User: The target is a universal stress protein from Desulfosarcinaceae, possibly just one domain of it, and the binder is a nanobody.

Target: MKKIKKILAACDLSAYTGDVLDTAIGLADSLDAGLLVINVINQRDMDSMQKALEKIAFGYENVPISLAQHRADMESERLQSLREAIARAGGADRECDYLIKIGDPFQVIVEVIDQEQADLVVIGTKGRSNLSDVLQGSIAERLFRRCPVPLLSVRISGRGGHSTD

Starting nanobody: QVQLVESGGGLVQPGGSLRLSCAASGSILRFYDVGWYRQAPGEQRESVASMRSNGRTDYADSVKGRFTISRDNAKNTVALQMNSLKPEDTAVYYCHALALVDGVYRDYWGQGTQVTVSS

This is the structural model for those sequences.
């Protein structure tokens, strides 16, 4: 069996992130593997923010708005959110690696798998924009079909009142 | 291989002060976010103070106004000034840094330094 040395956990910082990280941390500990946690800012969301910032700058001529500074602030906030989520999942004293990327989430994840030599990917079956298991084009569905390495999909229980964050 | 090394811990009377310092050993990487955590026996590690790369600081409510985090980016050092110490501040204090290494952000932790506040 091929040894798993590095696990890539893809997190969208939704209510499901805790379950994904709990599983990924447990696996990394059991396998003595490195853990790389990625959050991908969807390019559409970045484009929408850029348009909103341009609208504000137009309406408030003497308020300088830097897209580069706003991006840096967003990256810092997401890194903090990922570290907090790891702490809640029981990894508070664990050394982890983190990536914040901008782009198409599927394409970015596939590129990172190659660049970082990930041996296993952990994701949730639902994400920030998934309202139904049958939504087309979801990151989980695309990875199920085309992930170049083993994929572990973490299911979130549908039972009322028993799901946790 | 980078390791963080804390110094400045020890025994101090209530109301006293200590200054903790943290530096990287080995290859020096530029710190991104830095922080101090503490852990008392039987408790989980908790954040005490943090400083983001843009200089914004955050403190636990229990230490606001008494503790101050600072950093020296040229020397890759982090410090925690602790004033008006209370017995409840007794813990092992850990330095934390997030550094950019080969395009990824990586957690680094120190080995911890004991702070004991007792008469």
């Amino acid at each position: 069996m091929k040894k798993i040395k590095k696990i890539l956990a893809a997190c969208d910082l939704s209510a499901y992130t805790g379950d994904v990280l709990d599983t990924a941390i447990g696996l990394a500990d059991s396998l003595d593997a490195g853990l790389l946690v990625i959050n991908v800012i969807n390019q559409r969301d970045m484009d929408s923010m850029q348009k909103a910032l341009e609208k504000i700058a137009f309406g408030y001529e003497n308020v300088p708005i830097s897209l580069a500074q706003h991006r840096a602030d967003m990256e810092s906030e997401r890194l903090q959110s990922l570290r907090e989520a790891i702490a809640r999942a029981g990894g508070a004293d664990r050394e982890c690696d983190y990536l914040i990327k901008i782009g198409d989430p599927f394409q970015v994840i596939v590129e990172v798998i190659d660049q970082e030599q990930a041996d296993l990917v952990v994701i949730g079956t639902k994400g920030r924009s998934n309202l139904s298991d049958v939504l087309q084009g979801s990151i989980a569905e695309r990875l199920f079909r085309r992930c170049p390495v083993p994929l572990l999909s973490v299911r979130i229980s549908g039972r009322g009142g028993h799901s946790t964050d | 291989q980078v390791q963080l090394v804390e110094s400045g811990g020890g025994l101090v009377q209530p109301g006293g002060s200590l200054r903790l310092s943290c530096a990287a050993s080995g290859s020096i990487l530029r710190f991104y976010d830095v922080g101090w955590y503490r852990q008392a026996p039987g408790e989980q590690r908790e954040s005490v103070a943090s400083m983001r790369s843009n200089g914004r600081t955050d403190y636990a409510d229990s230490v606001k106004g008494r503790f101050t985090i600072s950093r020296d980016n040229a020397k890759n050092t982090v410090a925690l000034q602790m004033n008006s110490l209370k017995p409840e501040d007794t813990a092992v204090y850990y330095c934390h840094a997030l550094a950019l290494v080969d395009g990824v952000y990586r957690d680094y932790w120190g080995q911890g330094t004991q702070v004991t506040v007792s008469s």

What is the site like?

Advisor: A target helix presents Leu79, Gln80 and Arg83 alongside acidic Asp73, Glu75 and Glu77. Next to it, a loop leads into a strand running from Cys96 to Ile100, which pairs with the nanobody's CDR3 backbone. Numbering is sequential along each chain, not an antibody scheme. All structures and binding effects here are computed from modelled interfaces, not measured.

User: In the first trial, do the binder swaps L98Y and Y105V weaken or strengthen the predicted association?

Advisor: They weaken it greatly. In the starting design, binder Leu98 rests against target Leu79, Arg83 and Tyr98, while binder Tyr105 lies on target Leu79 and Tyr98 and hydrogen-bonds to Glu75. The variant has no reliable placement. Crowding at 98 or lost aromatic surface at 105 could be responsible.

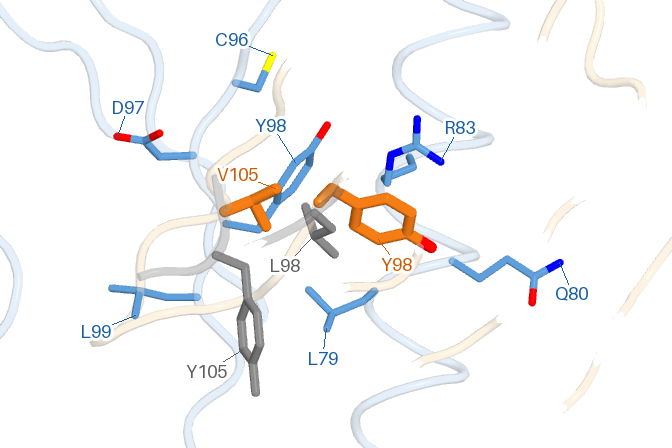
Y105V and L98Y, laid onto the earlier pose near target Leu79, Arg83 and Tyr98, with old side chains gray, new ones orange and target residues blue. Throughout, dashed lines are the polar contacts of just the one model drawn; some don't hold up in repeat predictions, and the text doesn't count them.

User: Are Y32D, Y105V and D107V together predicted to strengthen or weaken binding?

Advisor: They are predicted to weaken it sharply, and the pose is again uncertain. Binder Tyr32 normally touches target Leu79, and binder Asp107 forms a salt bridge with target Arg83 and hydrogen bonds with Cys96 and Tyr98. Valine cannot supply that charge, though no single swap can be blamed. The start remains the working design.

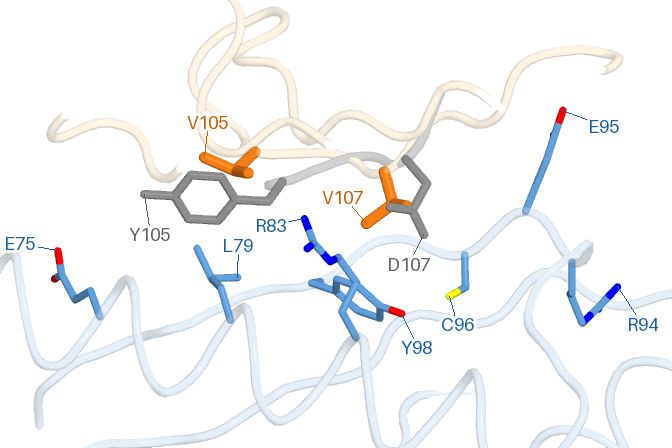
Y105V and D107V near target Glu75, Leu79, Arg83, Cys96 and Tyr98.

User: True or false: with R52S, the binder is no longer predicted to bind as well as the working design.

Advisor: True, predicted binding falls. Arg52 in the binder's CDR2 hydrogen-bonds to target Gln80, whereas serine, probably too short, makes no lasting contact. Binder contacts with target Asp93, Arg83 and Glu75 also thin out.

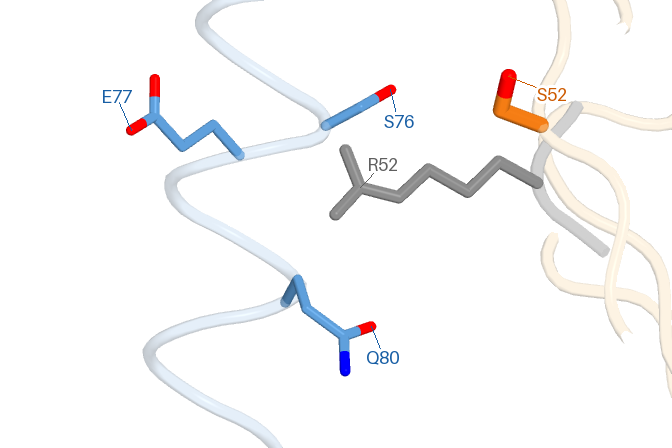
R52S near target Ser76, Glu77 and Gln80.

User: Do D33I and Y105F bring about stronger predicted binding?

Advisor: Yes, stronger binding is predicted, and this becomes the working design. Binder Asp33 in CDR1 only grazes target Ser76, but isoleucine settles against Leu79 and Gln80, plausibly a better match for that partly nonpolar surface. Binder Phe105 gives up the hydrogen bond to target Glu75, keeps Leu79 and Tyr98, and reaches Ile100. Target Gln80 also switches hydrogen-bond partner from binder Arg52 to Ser50. The swaps' contributions cannot be separated.

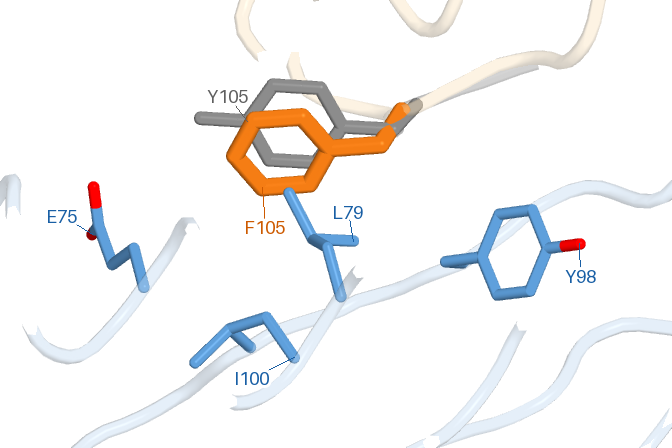
Y105F near target Glu75, Leu79, Tyr98 and Ile100.

User: Would Y32M be expected to bind less well than that working design?

Advisor: No, it is expected to bind better, and it is carried forward. Binder Tyr32 meets only target Leu79, while methionine lies along Glu75, Ser76 and Leu79. Its flexible chain seems to follow the helix more closely, even though binder Ser50 loses its bond to target Gln80.

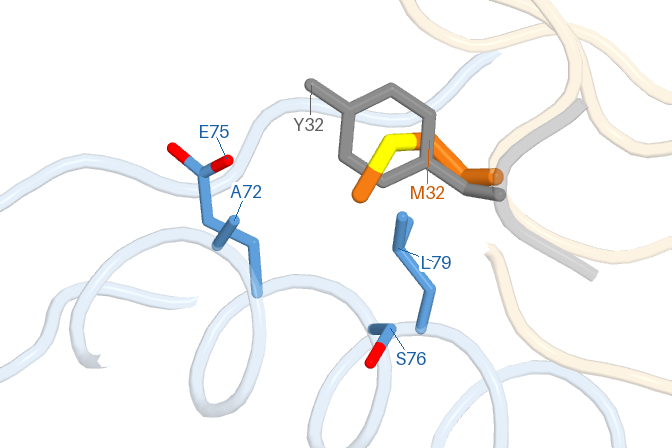
Y32M near target Ala72, Glu75, Ser76 and Leu79.

User: Explain whether a variant with N54S, F105Y and R106K gains or loses predicted affinity.

Advisor: It loses predicted affinity, so the swaps are dropped. Binder Asn54 hydrogen-bonds to target Asp73, which serine hardly reaches. Binder Lys106 keeps arginine's salt bridge to target Asp97 but not its close packing, and binder Leu98 slips off target Leu79. These losses may outweigh the hydrogen bond that binder Tyr105 restores to target Glu75.

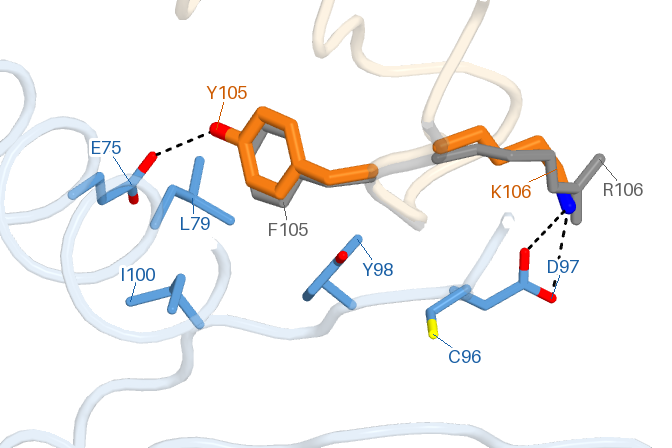
F105Y and R106K near target Glu75, Leu79, Asp97 and Tyr98.

User: On the current working design, does R52S weaken or strengthen the modelled association?

Advisor: It weakens it. Here binder Arg52 leans on target Ser76 and Gln80 without a hydrogen bond, and serine merely brushes Ser76. Binder Arg106 also loses its packing against target Asp97. This suggests that reach at 52 is useful in itself.

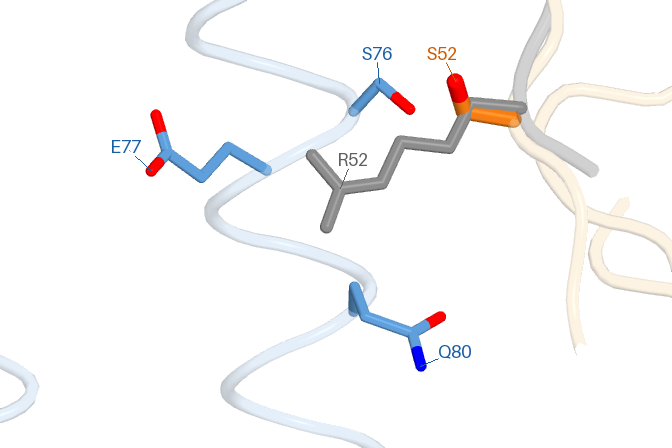
R52S beside target Ser76, Glu77 and Gln80.

User: Is the combination of N54R, L98I and F105W predicted to strengthen or weaken binding?

Advisor: It is predicted to strengthen it, and becomes the working design. Binder Arg54 replaces a hydrogen bond to target Asp73 with a salt bridge and also touches Gln69. Binder Ile98 adds target Arg83 to leucine's contacts with Leu79 and Tyr98. Binder Trp105 retains phenylalanine's packing and backbone pairing, and its ring NH can account for a new hydrogen bond to target Glu75. Each is a plausible contributor, but none is tested alone.

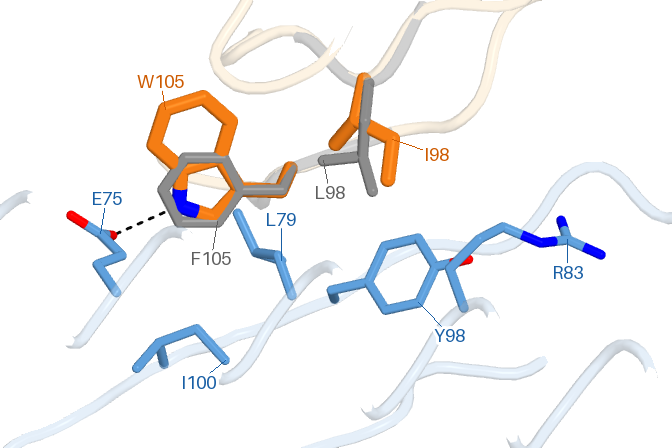
F105W and L98I near target Glu75, Leu79, Arg83 and Tyr98.

User: True or false: with S50N and R106T, predicted binding falls below that of the working design.

Advisor: True, and by a wide margin, with no dependable pose. Binder Ser50 only skims target Gln80, whereas binder Arg106 forms a salt bridge with target Asp97 that threonine cannot make. Losing it is a likely cause, but the larger asparagine at 50 may also matter.

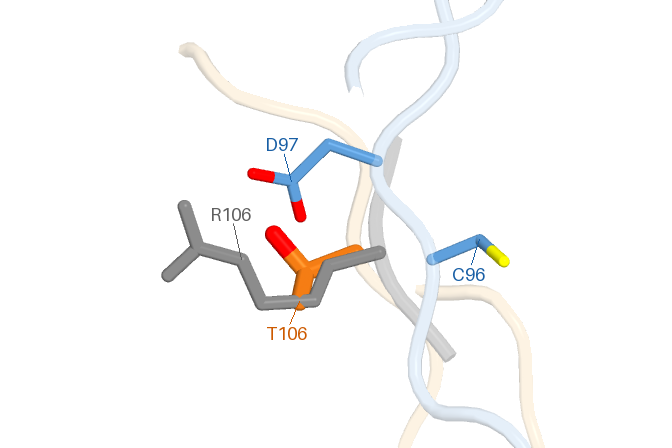
R106T, laid onto the earlier pose near target Cys96 and Asp97.

User: Do I33M, R56N and G103L bring about stronger predicted binding?

Advisor: No, predicted binding weakens greatly. Binder Met33 keeps target Gln80 but trades Leu79 for Arg83. Binder Asn56 loses arginine's salt bridge to target Glu77, and binder Leu103, like glycine, scarcely meets target Leu99. Binder Ile98 also leaves target Tyr98. Lost nonpolar cover and charge pairing probably outweigh a new hydrogen bond from binder Arg52 to target Gln80.

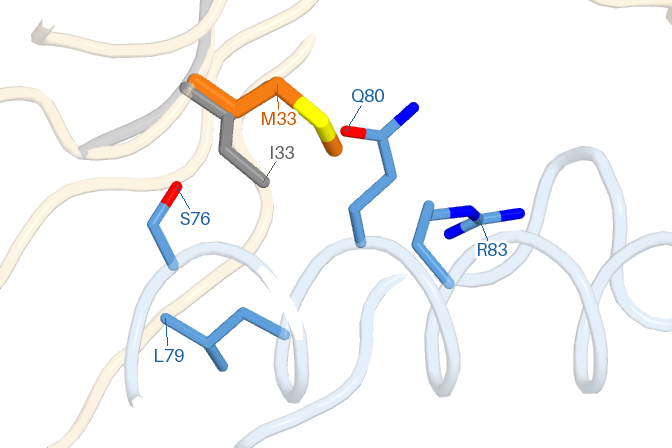
I33M near target Ser76, Leu79, Gln80 and Arg83.

User: Would a variant with I33T and G103Q be expected to bind less well?

Advisor: Yes, far less well in the prediction. Smaller and more polar than isoleucine, binder Thr33 loses target Leu79 and only grazes Ser76 and Gln80. Binder Ile98 parts from target Arg83 and Tyr98, while binder Gln103 adds no real contact. This points to position 33, but both this trial and the previous one also remove Gly103, whose flexibility the loop may need.

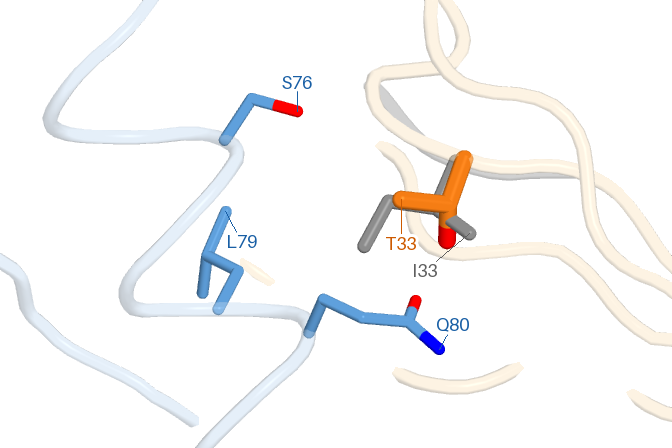
I33T near target Ser76, Leu79 and Gln80.

User: Explain whether S50T gains or loses predicted affinity.

Advisor: Neither; predicted affinity is about conserved, and Ser50 stays. Either binder residue makes only glancing contact with target Gln80, so the added methyl seems to offer little. Binder Ile98 loses touch with target Arg83 at no evident cost.

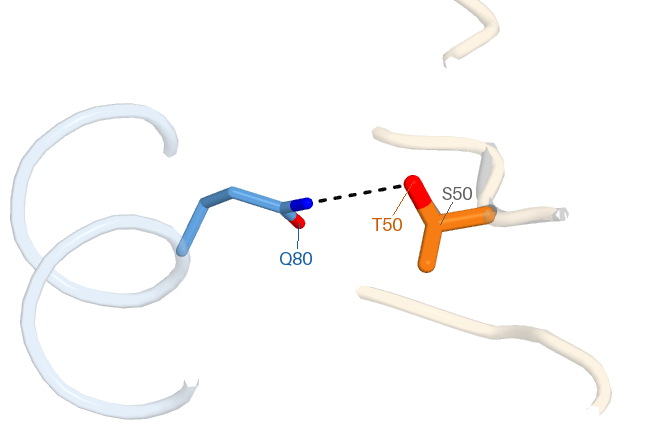
S50T beside target Gln80.

User: Does R52Q weaken or strengthen the predicted association?

Advisor: It does neither, so the working design keeps Arg52. That binder arginine now lies across target Ser76, Glu77 and Gln80, with a salt bridge to Glu77. Glutamine instead hydrogen-bonds to Ser76 and Glu77, and binder Ser50 picks up a bond to target Gln80. A long, neutral polar side chain can apparently replace the charge.

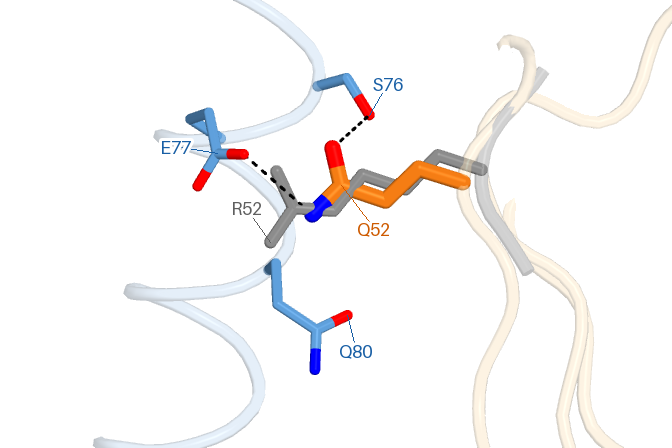
R52Q near target Ser76, Glu77 and Gln80.

User: Are S50D and D107T predicted to strengthen or weaken binding?

Advisor: They are predicted to weaken it greatly. Binder Asp50 gains a salt bridge to target Arg83, but binder Thr107 loses aspartate's bridge to the same residue, along with its contacts to Glu95 and Tyr98 and its backbone pairing with Cys96. Threonine manages only hydrogen bonds around target Cys96 and Asp97, and binder Trp109 loses its bond to the backbone of target Arg94. Relocating the charge seemingly cannot replace that network, though Asp50 may have its own cost.

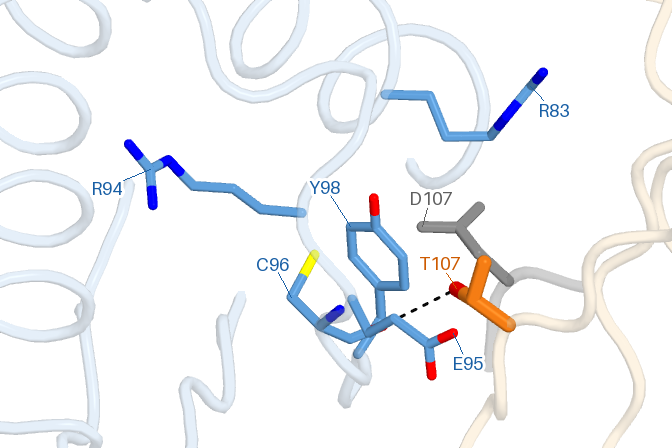
D107T near target Arg83, Glu95, Cys96 and Tyr98.

User: True or false: with I98R, the binder is no longer expected to bind as well as the working design.

Advisor: True, it is expected to bind far less well, and no pose can be trusted. Binder Ile98 nestles among target Leu79, Arg83 and Tyr98. Arginine would presumably crowd this largely nonpolar spot and put a positive charge beside Arg83.

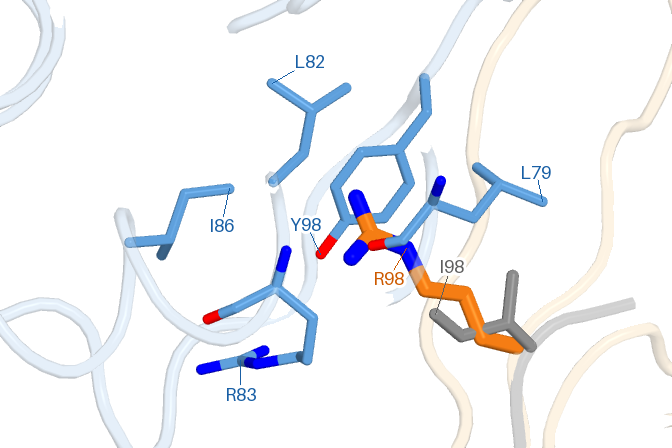
I98R, laid onto the earlier pose near target Leu79, Arg83 and Tyr98.

User: Does I98V bring about stronger predicted binding?

Advisor: No, predicted binding weakens. Binder Val98 is nonpolar and branched like isoleucine but a carbon smaller, and it loses target Arg83 and Tyr98 while hardly reaching Leu79. The spot appears to need filling as well as the right chemistry.

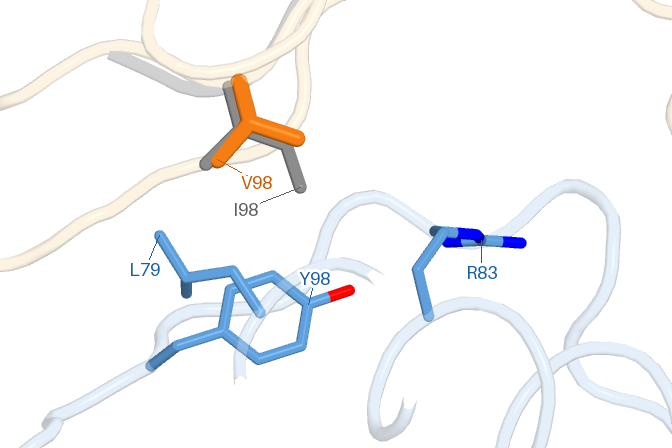
I98V near target Leu79, Arg83 and Tyr98.

User: Would R52S, on the present working design, be expected to bind less well?

Advisor: Yes, predicted binding drops. Binder Ser52 loses the salt bridge to target Glu77 and the contact with Gln80, only brushing Ser76. Binder Ile98 also loses target Arg83 and Tyr98, and binder Trp109 loses target Glu95. Since glutamine is tolerated at 52, inadequate reach is a likelier explanation than lost charge.

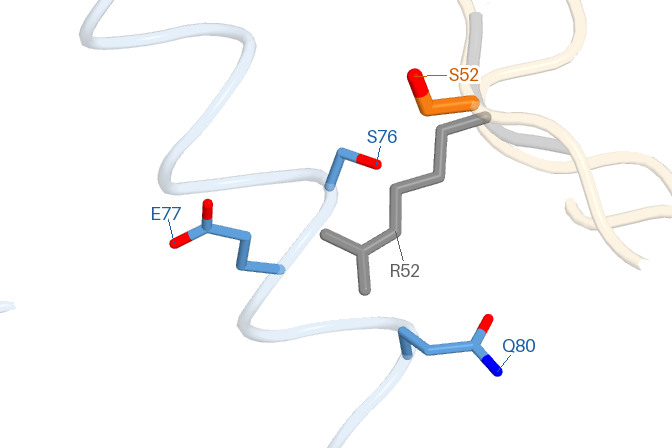
R52S next to target Ser76, Glu77 and Gln80.

User: Which design is best overall?

Advisor: The working design, carrying Y32M, D33I, N54R, L98I and Y105W relative to the start. It is predicted to bind far better than the starting nanobody, with a confidently modelled interface.

Final sequence: QVQLVESGGGLVQPGGSLRLSCAASGSILRFMIVGWYRQAPGEQRESVASMRSRGRTDYADSVKGRFTISRDNAKNTVALQMNSLKPEDTAVYYCHAIALVDGVWRDYWGQGTQVTVSS

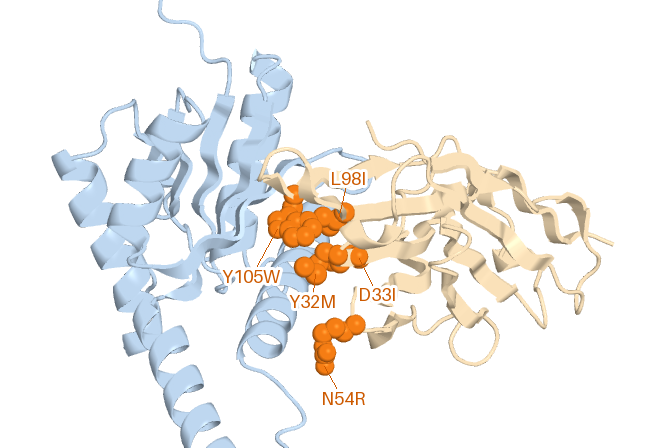
The final complex, with the target pale blue, the binder pale orange and side chains that differ from the start as orange spheres.

User: What does this target want from a binder?

Advisor: The predictions favor nonpolar cover around target Leu79 and Tyr98: methionine at binder position 32, isoleucine at 33, isoleucine or leucine at 98, and an aromatic ring at 105, with tryptophan in the best design. They also favor CDR3 pairing with the target strand, with binder Asp107 facing target Arg83 and binder Arg106 facing target Asp97. In CDR2, long polar side chains suit the acidic helix: arginine or glutamine at 52, and arginines at 54 and 56 opposite target Asp73 and Glu77.

The clearest things to avoid are serine at binder position 52 and arginine or valine at 98. The predictions also disfavor variants that replace binder Ile33, Arg56, Gly103, Arg106 or Asp107, or put valine at 105, though that evidence comes only from combined swaps.